# A minibinder against a Cryptococcaceae glutaredoxin

The starting design is a helical minibinder of 74 residues that meets its target with its first three helices and the loops between them. The target is a glutaredoxin from the fungal family Cryptococcaceae.

Target sequence: MSAEIKQLVDKTIKENKAVVFSKSYCPYCKKAKSYLGEDTSDIAILELDERDDGSAIQAYLKELNGQGTVPHVYLNQEFIGGSSDLLKLSHDQIKKKISA

Starting design: NIFQNFFQDFQNNPDDILKEPEELFEEAVEIAVEHAESRRELRRFFRRVRRVLRRRRGMRRLLRRIRRLRRRVL

This is the structural model for those sequences.
Amino acid sequence: MSAEIKQLVDKTIKENKAVVFSKSYCPYCKKAKSYLGEDTSDIAILELDERDDGSAIQAYLKELNGQGTVPHVYLNQEFIGGSSDLLKLSHDQIKKKISA
Amino acid sequence: NIFQNFFQDFQNNPDDILKEPEELFEEAVEIAVEHAESRRELRRFFRRVRRVLRRRRGMRRLLRRIRRLRRRVL
């Protein structure tokens, strides 16, 4: 895992209230983005299948979170999990996390 | 390539993928197979999918749907 990948991921999480590490074709990712989009229009989305460094980013995220697949959802620097984990949160809970 | 990307994710992380609702898995497979480059790749993919699903409880409905999808594309 390169220092550049670590810096990119850490910076993305730090600088954005909502982050989805995603793959553009993935139904799980589309569901997560749609659900989160009801609460905020300001979502940082990295489509890993459309990036040359996508595999390296996915590997780093697996190391961080123990989850090998997308999406990885972050709200206000907190790792929420994947699609099913995000959907367990109400829209009020999501808005509170983003605002904190 | 979308097919290779999904196939690799499934091979390396089957439990992460299969914890989600079966409808989403079936949809992901339908998208992926549209981008396969050969029938040999498709046969390898479906063989792997069947092997993984047969080891898990409660997958009979999904196995039947995957078999139907395989017949449609092969």

The binder's first helix lies against target K23, Y25 and Q58. The following loop and second helix meet target K62, G68 and T69, while the next loop and third helix cover target P27 and Y28.

Every structure and outcome here is a prediction from a modelled interface, not a measurement. Each swap is made on the best design so far and compared with it.

## Around target Y28 and T69

Problem: Binder L24, in the third helix, rests against target Y28. What does L24I do?

Solution: The modelled interaction gets much weaker, and no reliable pose emerges. Isoleucine branches closer to the backbone than leucine, which may suit this helical site poorly.

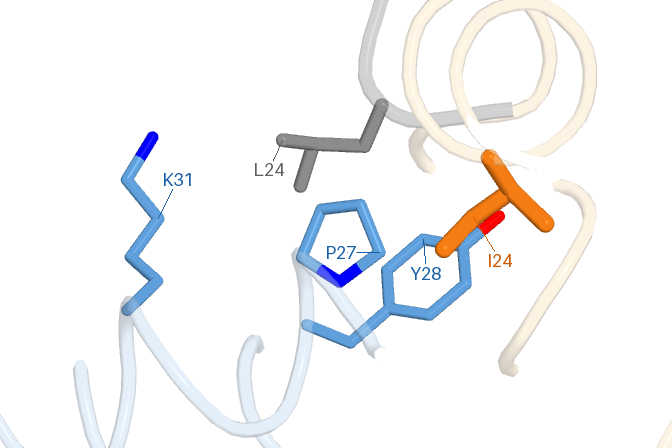
L24I is overlaid on the earlier pose, with the old side chain gray, the new one orange, and target P27, Y28 and K31 blue. The close-ups each come from a single predicted structure, whose polar contacts are dashed; the description keeps to bonds found in a majority of the models.

Problem: Binder D16, in the second helix, hydrogen-bonds to the backbone of target G68 and touches T69. How does D16S fare?

Solution: It scores far below the starting design, and its placement is uncertain. Serine may be too short to keep the backbone bond.

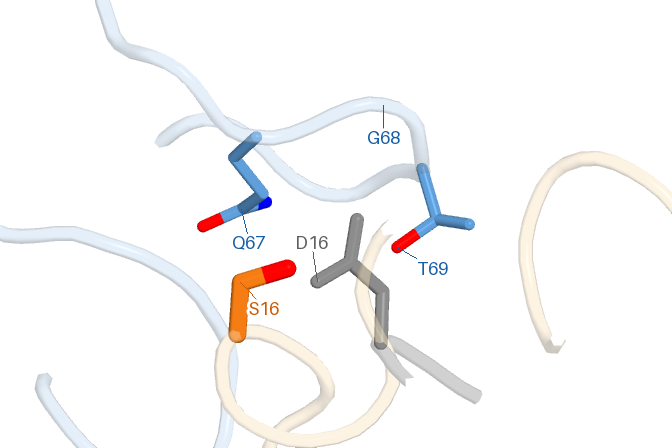
D16S is laid onto the earlier pose beside target Q67, G68 and T69.

Problem: Binder loop residue N13 hydrogen-bonds to target K62 and the G68 backbone, and lies against G68 and T69. What follows from N13E?

Solution: The swap is predicted to diminish binding sharply, leaving no dependable pose. Although glutamate could pair with lysine, its extra length may disrupt the close fit against the target's loop.

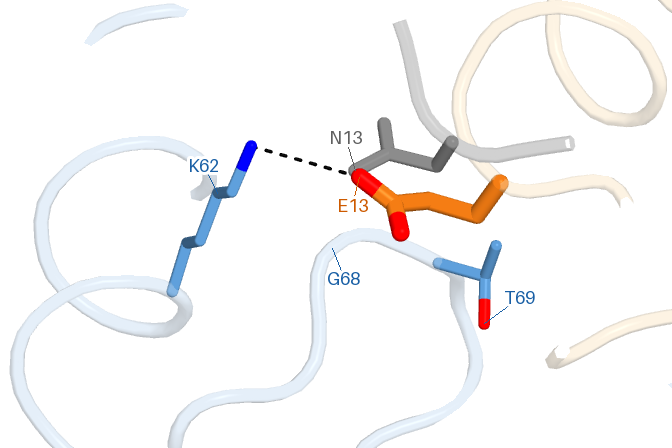
N13E is shown with target K62, G68 and T69.

Problem: Binder E20, in the next loop, leans on target Y28. What happens with E20V?

Solution: The modelled interaction gets far weaker, and the binder cannot be placed with confidence. Valine lacks glutamate's reach and charge, either of which could matter.

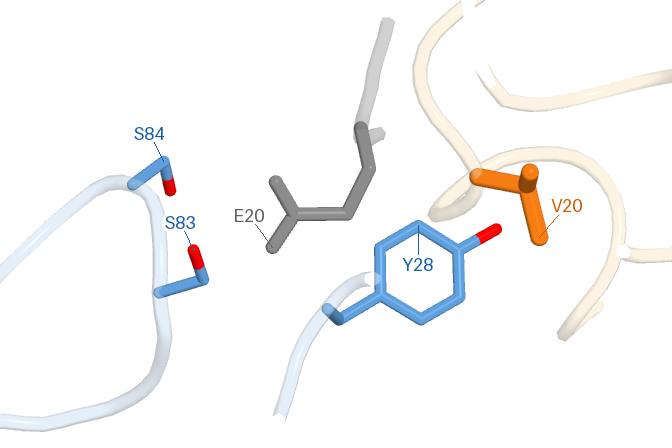
E20V is overlaid on the earlier pose near target Y28, S83 and S84.

Problem: Binder I17, in the second helix, sits against target T69. How does I17E compare?

Solution: This design scores far below the start and has no settled pose. Putting a charge into a hydrophobic contact probably carries a cost for shedding water.

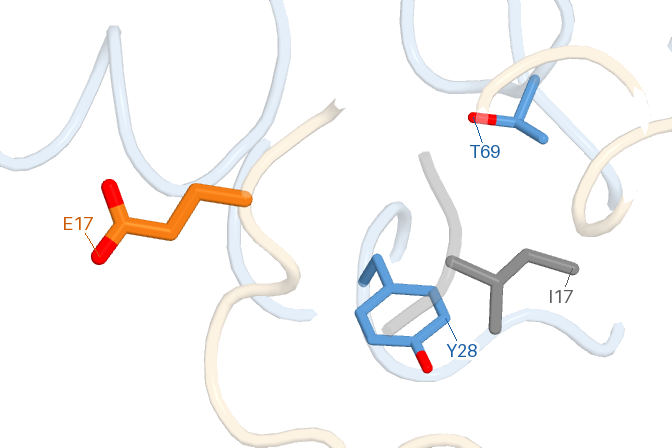
I17E is laid onto the earlier pose with target Y28 and T69.

Problem: Binder D16 contacts the target's G68 backbone and T69. What does D16N, a swap of similar size, do?

Solution: Predicted binding diminishes greatly, with no trustworthy pose. Since serine and asparagine both fare badly, the negative charge or hydrogen-bonding pattern of aspartate seems to matter beyond its length.

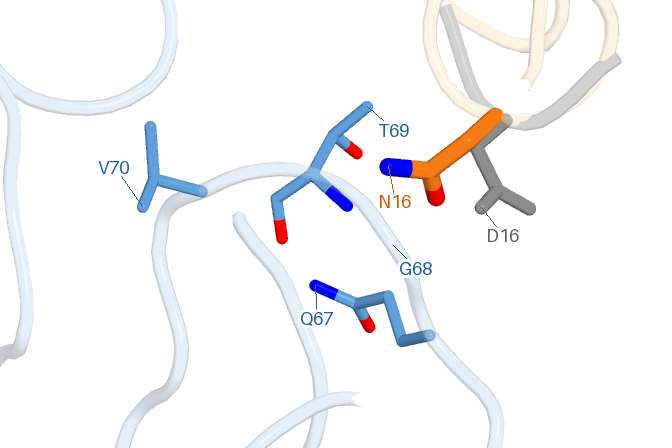
D16N is overlaid on the earlier pose beside target Q67, G68, T69 and V70.

## Along the binder's third helix

Problem: Binder I31 packs against target P27. What is the effect of I31M?

Solution: The modelled interaction gets weaker. Methionine touches target Y25 instead of P27, while binder N5 stops packing against target K23 and binder D9 loses its hydrogen bond to target Q58. The swap may shift how the first helix sits.

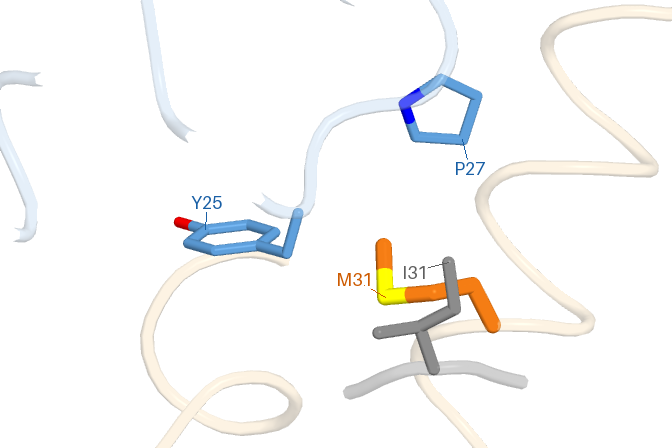
I31M is shown with target Y25 and P27.

Problem: Binder L24 offers target Y28 a hydrophobic surface. How does L24D fare?

Solution: It scores above the start and becomes the best design so far. Aspartate keeps the contact with Y28 and adds a salt bridge to target K31, the likely source of the gain. D24 is carried forward.

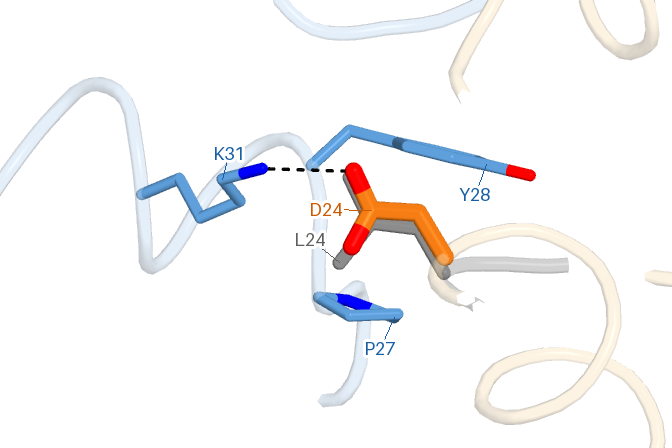
L24D appears beside target P27, Y28 and K31.

Problem: Binder F25 only grazes target Y28. What does F25Y change?

Solution: The swap is predicted to diminish binding greatly, and the pose becomes unreliable. So slight a contact does not explain the loss.

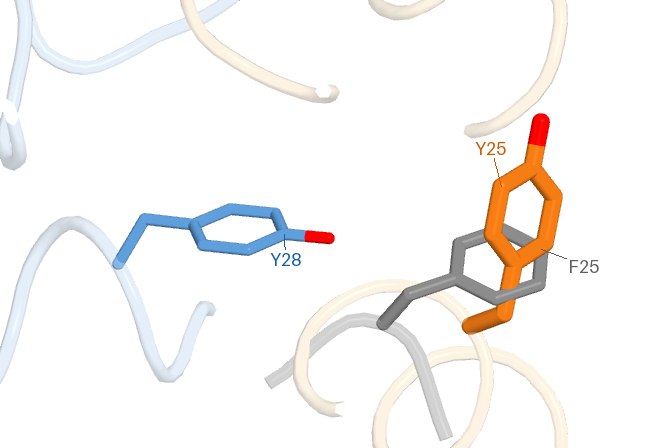
F25Y is laid onto the earlier pose next to target Y28.

Problem: Binder D24 touches target Y28 and pairs with K31. What comes of D24W?

Solution: The modelled interaction gets much weaker, with no clear placement. Tryptophan cannot form the salt bridge, and its bulk may crowd the site.

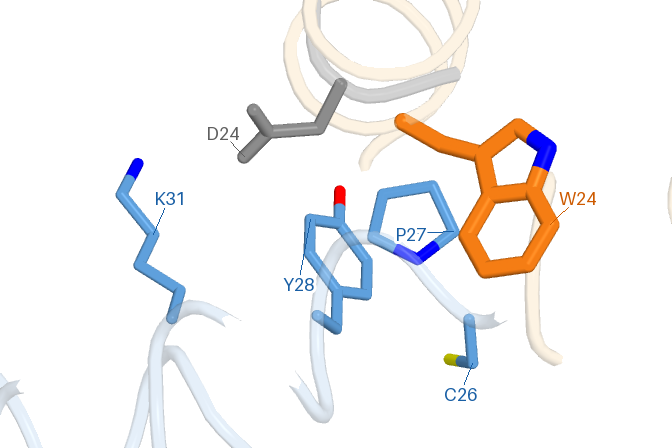
D24W is shown with target C26, P27, Y28 and K31.

## The binder's loops and second helix

Problem: Binder E20 lies against target Y28. What does reversing its charge with E20R do?

Solution: The design scores far below the best so far and lacks a credible pose. Arginine's positive charge or greater size may be responsible.

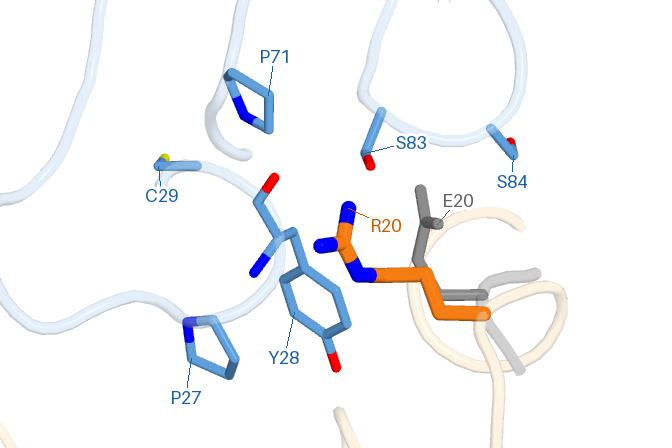
E20R is overlaid on the earlier pose among target residues including Y28, P71, S83 and S84.

Problem: E20D keeps the binder's charge beside target Y28 on a shorter side chain. How does it compare?

Solution: Predicted binding diminishes steeply, and the pose is uncertain. Negative charge alone appears insufficient, which suggests that reach matters.

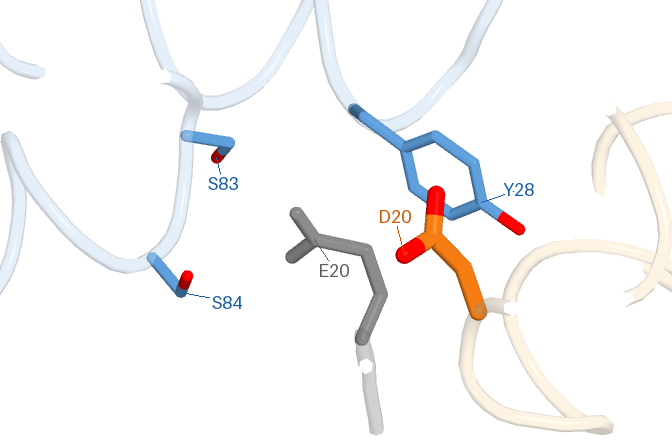
E20D appears with target Y28, S83 and S84.

Problem: E20H puts a polar ring where the binder's glutamate meets target Y28. What results?

Solution: The modelled interaction gets far weaker, again without a reliable pose. Taken together, the swaps here suggest a need for both glutamate's length and its carboxylate.

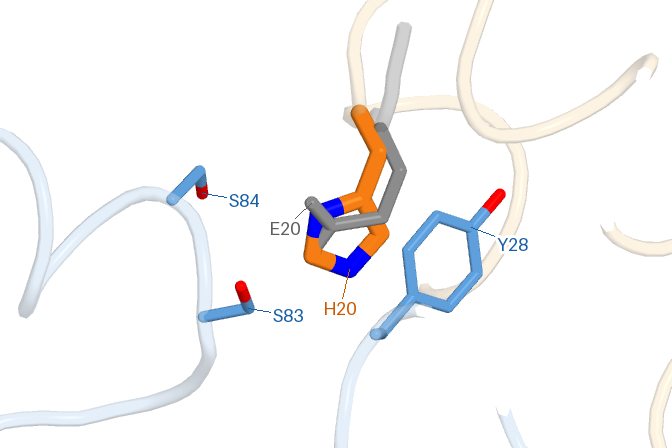
E20H is shown near target Y28, S83 and S84.

Problem: In the best design so far, binder N13 hydrogen-bonds to target K62 and touches G68 and T69. What does N13Y do?

Solution: It scores below that design. Tyrosine rests against K62, G68 and T69 but loses the hydrogen bond. As with N13E, the likely lesson is that a compact amide fits this spot better.

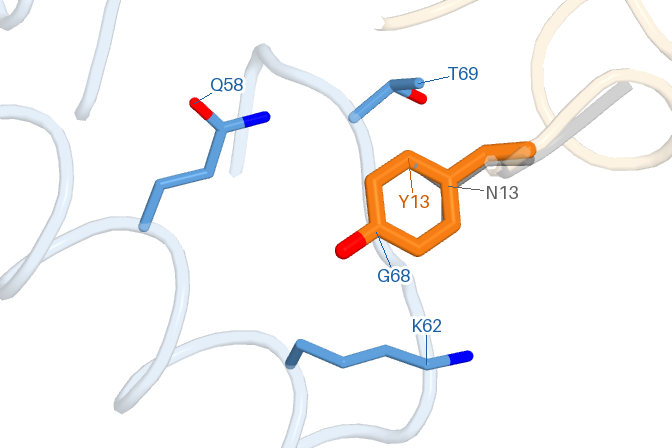
N13Y appears beside target Q58, K62, G68 and T69.

Problem: Binder K19, in the second helix, forms a salt bridge with target D85. How does K19T fare?

Solution: The swap is predicted to diminish binding severely, leaving the binder's position in doubt. Threonine is short and neutral, so losing the salt bridge is a plausible cause.

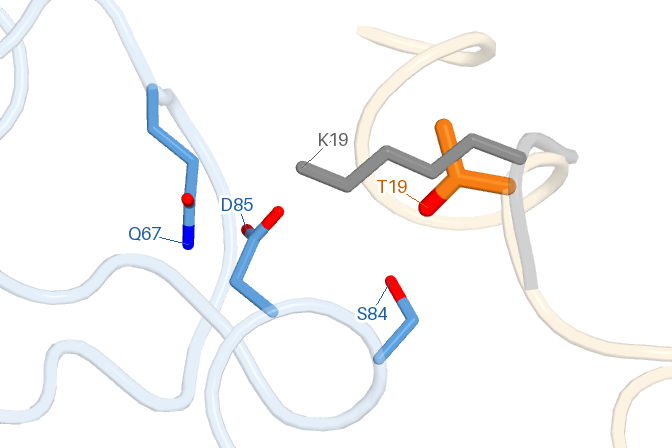
K19T is laid onto the earlier pose with target Q67, S84 and D85.

## The binder's first and third helices

Problem: Binder F6, in the first helix, makes only glancing contact with target Y25. What happens with F6M?

Solution: The modelled interaction gets stronger, and M6 joins D24 in the best design so far. Methionine packs against Y25, and binder E20 gains a contact with target S84. A flexible chain probably adapts to the tyrosine more easily than a rigid ring does.

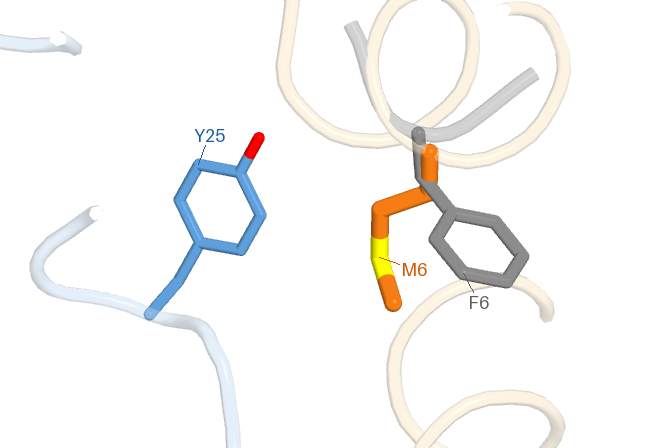
F6M is shown next to target Y25.

Problem: Binder A28, in the third helix, now touches target P27 and Y28. What does A28W do?

Solution: It is predicted to boost binding greatly, and W28 is kept. Tryptophan meets the same residues, probably covering more of their rings. Elsewhere, binder D9 gains contact with target T69, the backbone of binder I17 hydrogen-bonds to target Y28, and binder K19 hydrogen-bonds to target Q67. The whole binder may be sitting more snugly.

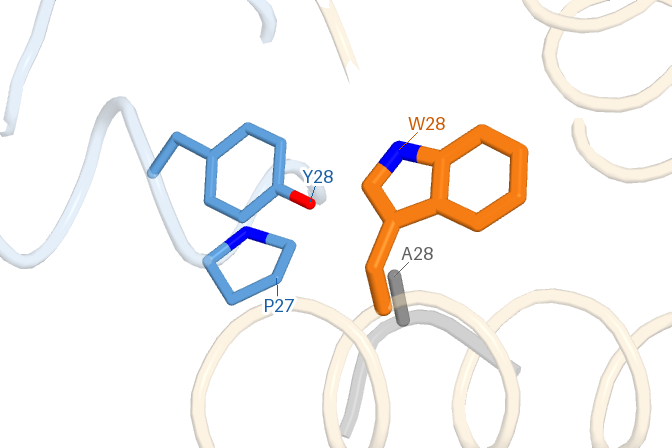
A28W appears with target P27 and Y28.

Problem: Binder N12, in the first helix, scarcely reaches target K62. How does N12D compare?

Solution: It scores about level with the best design so far, so N12 stays. Aspartate also only brushes K62, probably too distant for its charge to help.

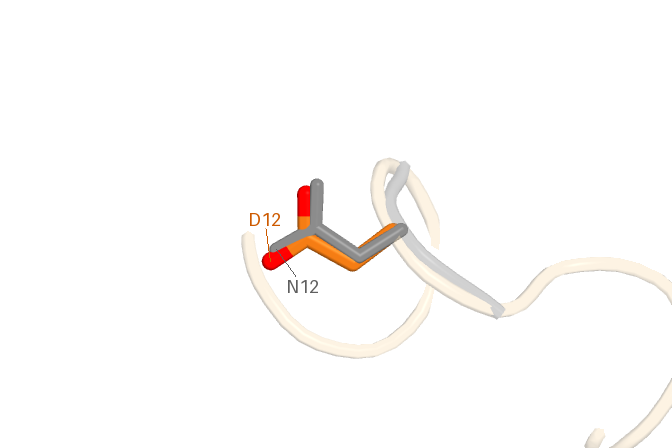
N12D is shown with no target residue near enough to draw.

Problem: Binder N5, in the first helix, hydrogen-bonds to target K23 and Y25. What follows from N5D?

Solution: The modelled interaction is essentially unchanged, and N5 stays. Aspartate keeps the bond to Y25, packs against K23 and forms a salt bridge with it. This may trade one polar interaction for another of similar value, especially as binder D9 already pairs with K23.

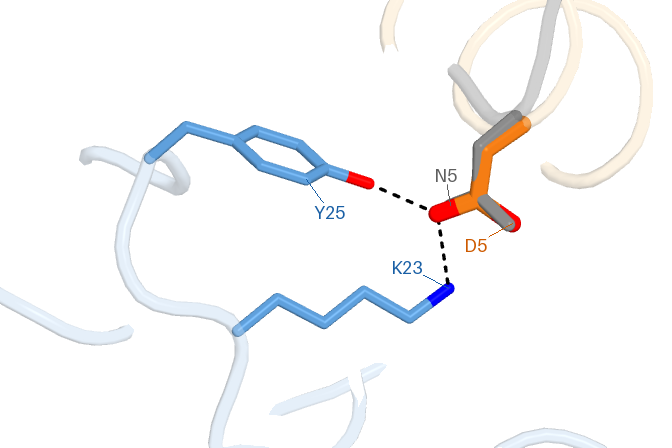
N5D is shown beside target K23 and Y25.

## The whole interface

The best design overall is F6M+L24D+A28W. It scores far above the start, and its interface is predicted with confidence.

Final design: NIFQNMFQDFQNNPDDILKEPEEDFEEWVEIAVEHAESRRELRRFFRRVRRVLRRRRGMRRLLRRIRRLRRRVL

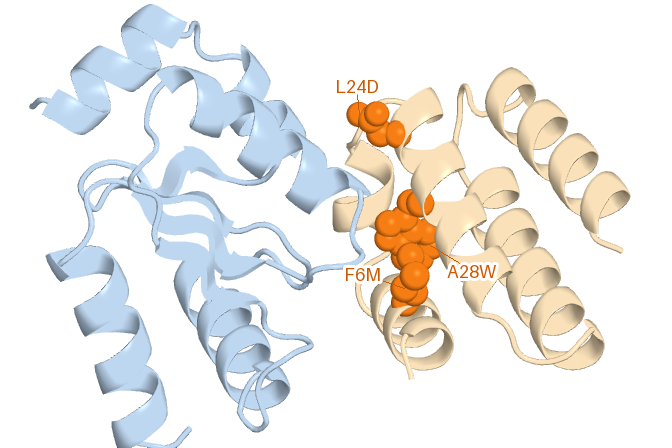
The final complex shows the target in pale blue and the binder in pale orange, with the side chains of F6M+L24D+A28W as orange spheres.

The predictions favor close packing over the rings of target Y25, P27 and Y28. Tryptophan at binder position 28 gives the largest predicted gain, and flexible methionine at position 6 suits Y25. Isoleucine is preferred to methionine at position 31 and to glutamate at position 17.

Around this patch, the predictions favor polar side chains of matching length and charge. Binder D24 pairs with target K31, and binder K19 with target D85. Binder N13 hydrogen-bonds to target K62, and binder D16 to the target's G68 backbone. In the final model, binder E20 lies against target Y28 and S83 and hydrogen-bonds to both the side chain and backbone of S84, which may explain its sensitivity.

The swaps to avoid, by these predictions, are those that remove the charge at binder position 16 or 19, enlarge N13, replace E20, put isoleucine or tryptophan at position 24, or add a hydroxyl to F25. Even conservative changes can be costly. An acid near a target lysine is no guarantee of a gain either: aspartate is favored at position 24, where it adds a polar link, but makes little difference at position 5, where one already exists, or at position 12, where the lysine is almost out of reach.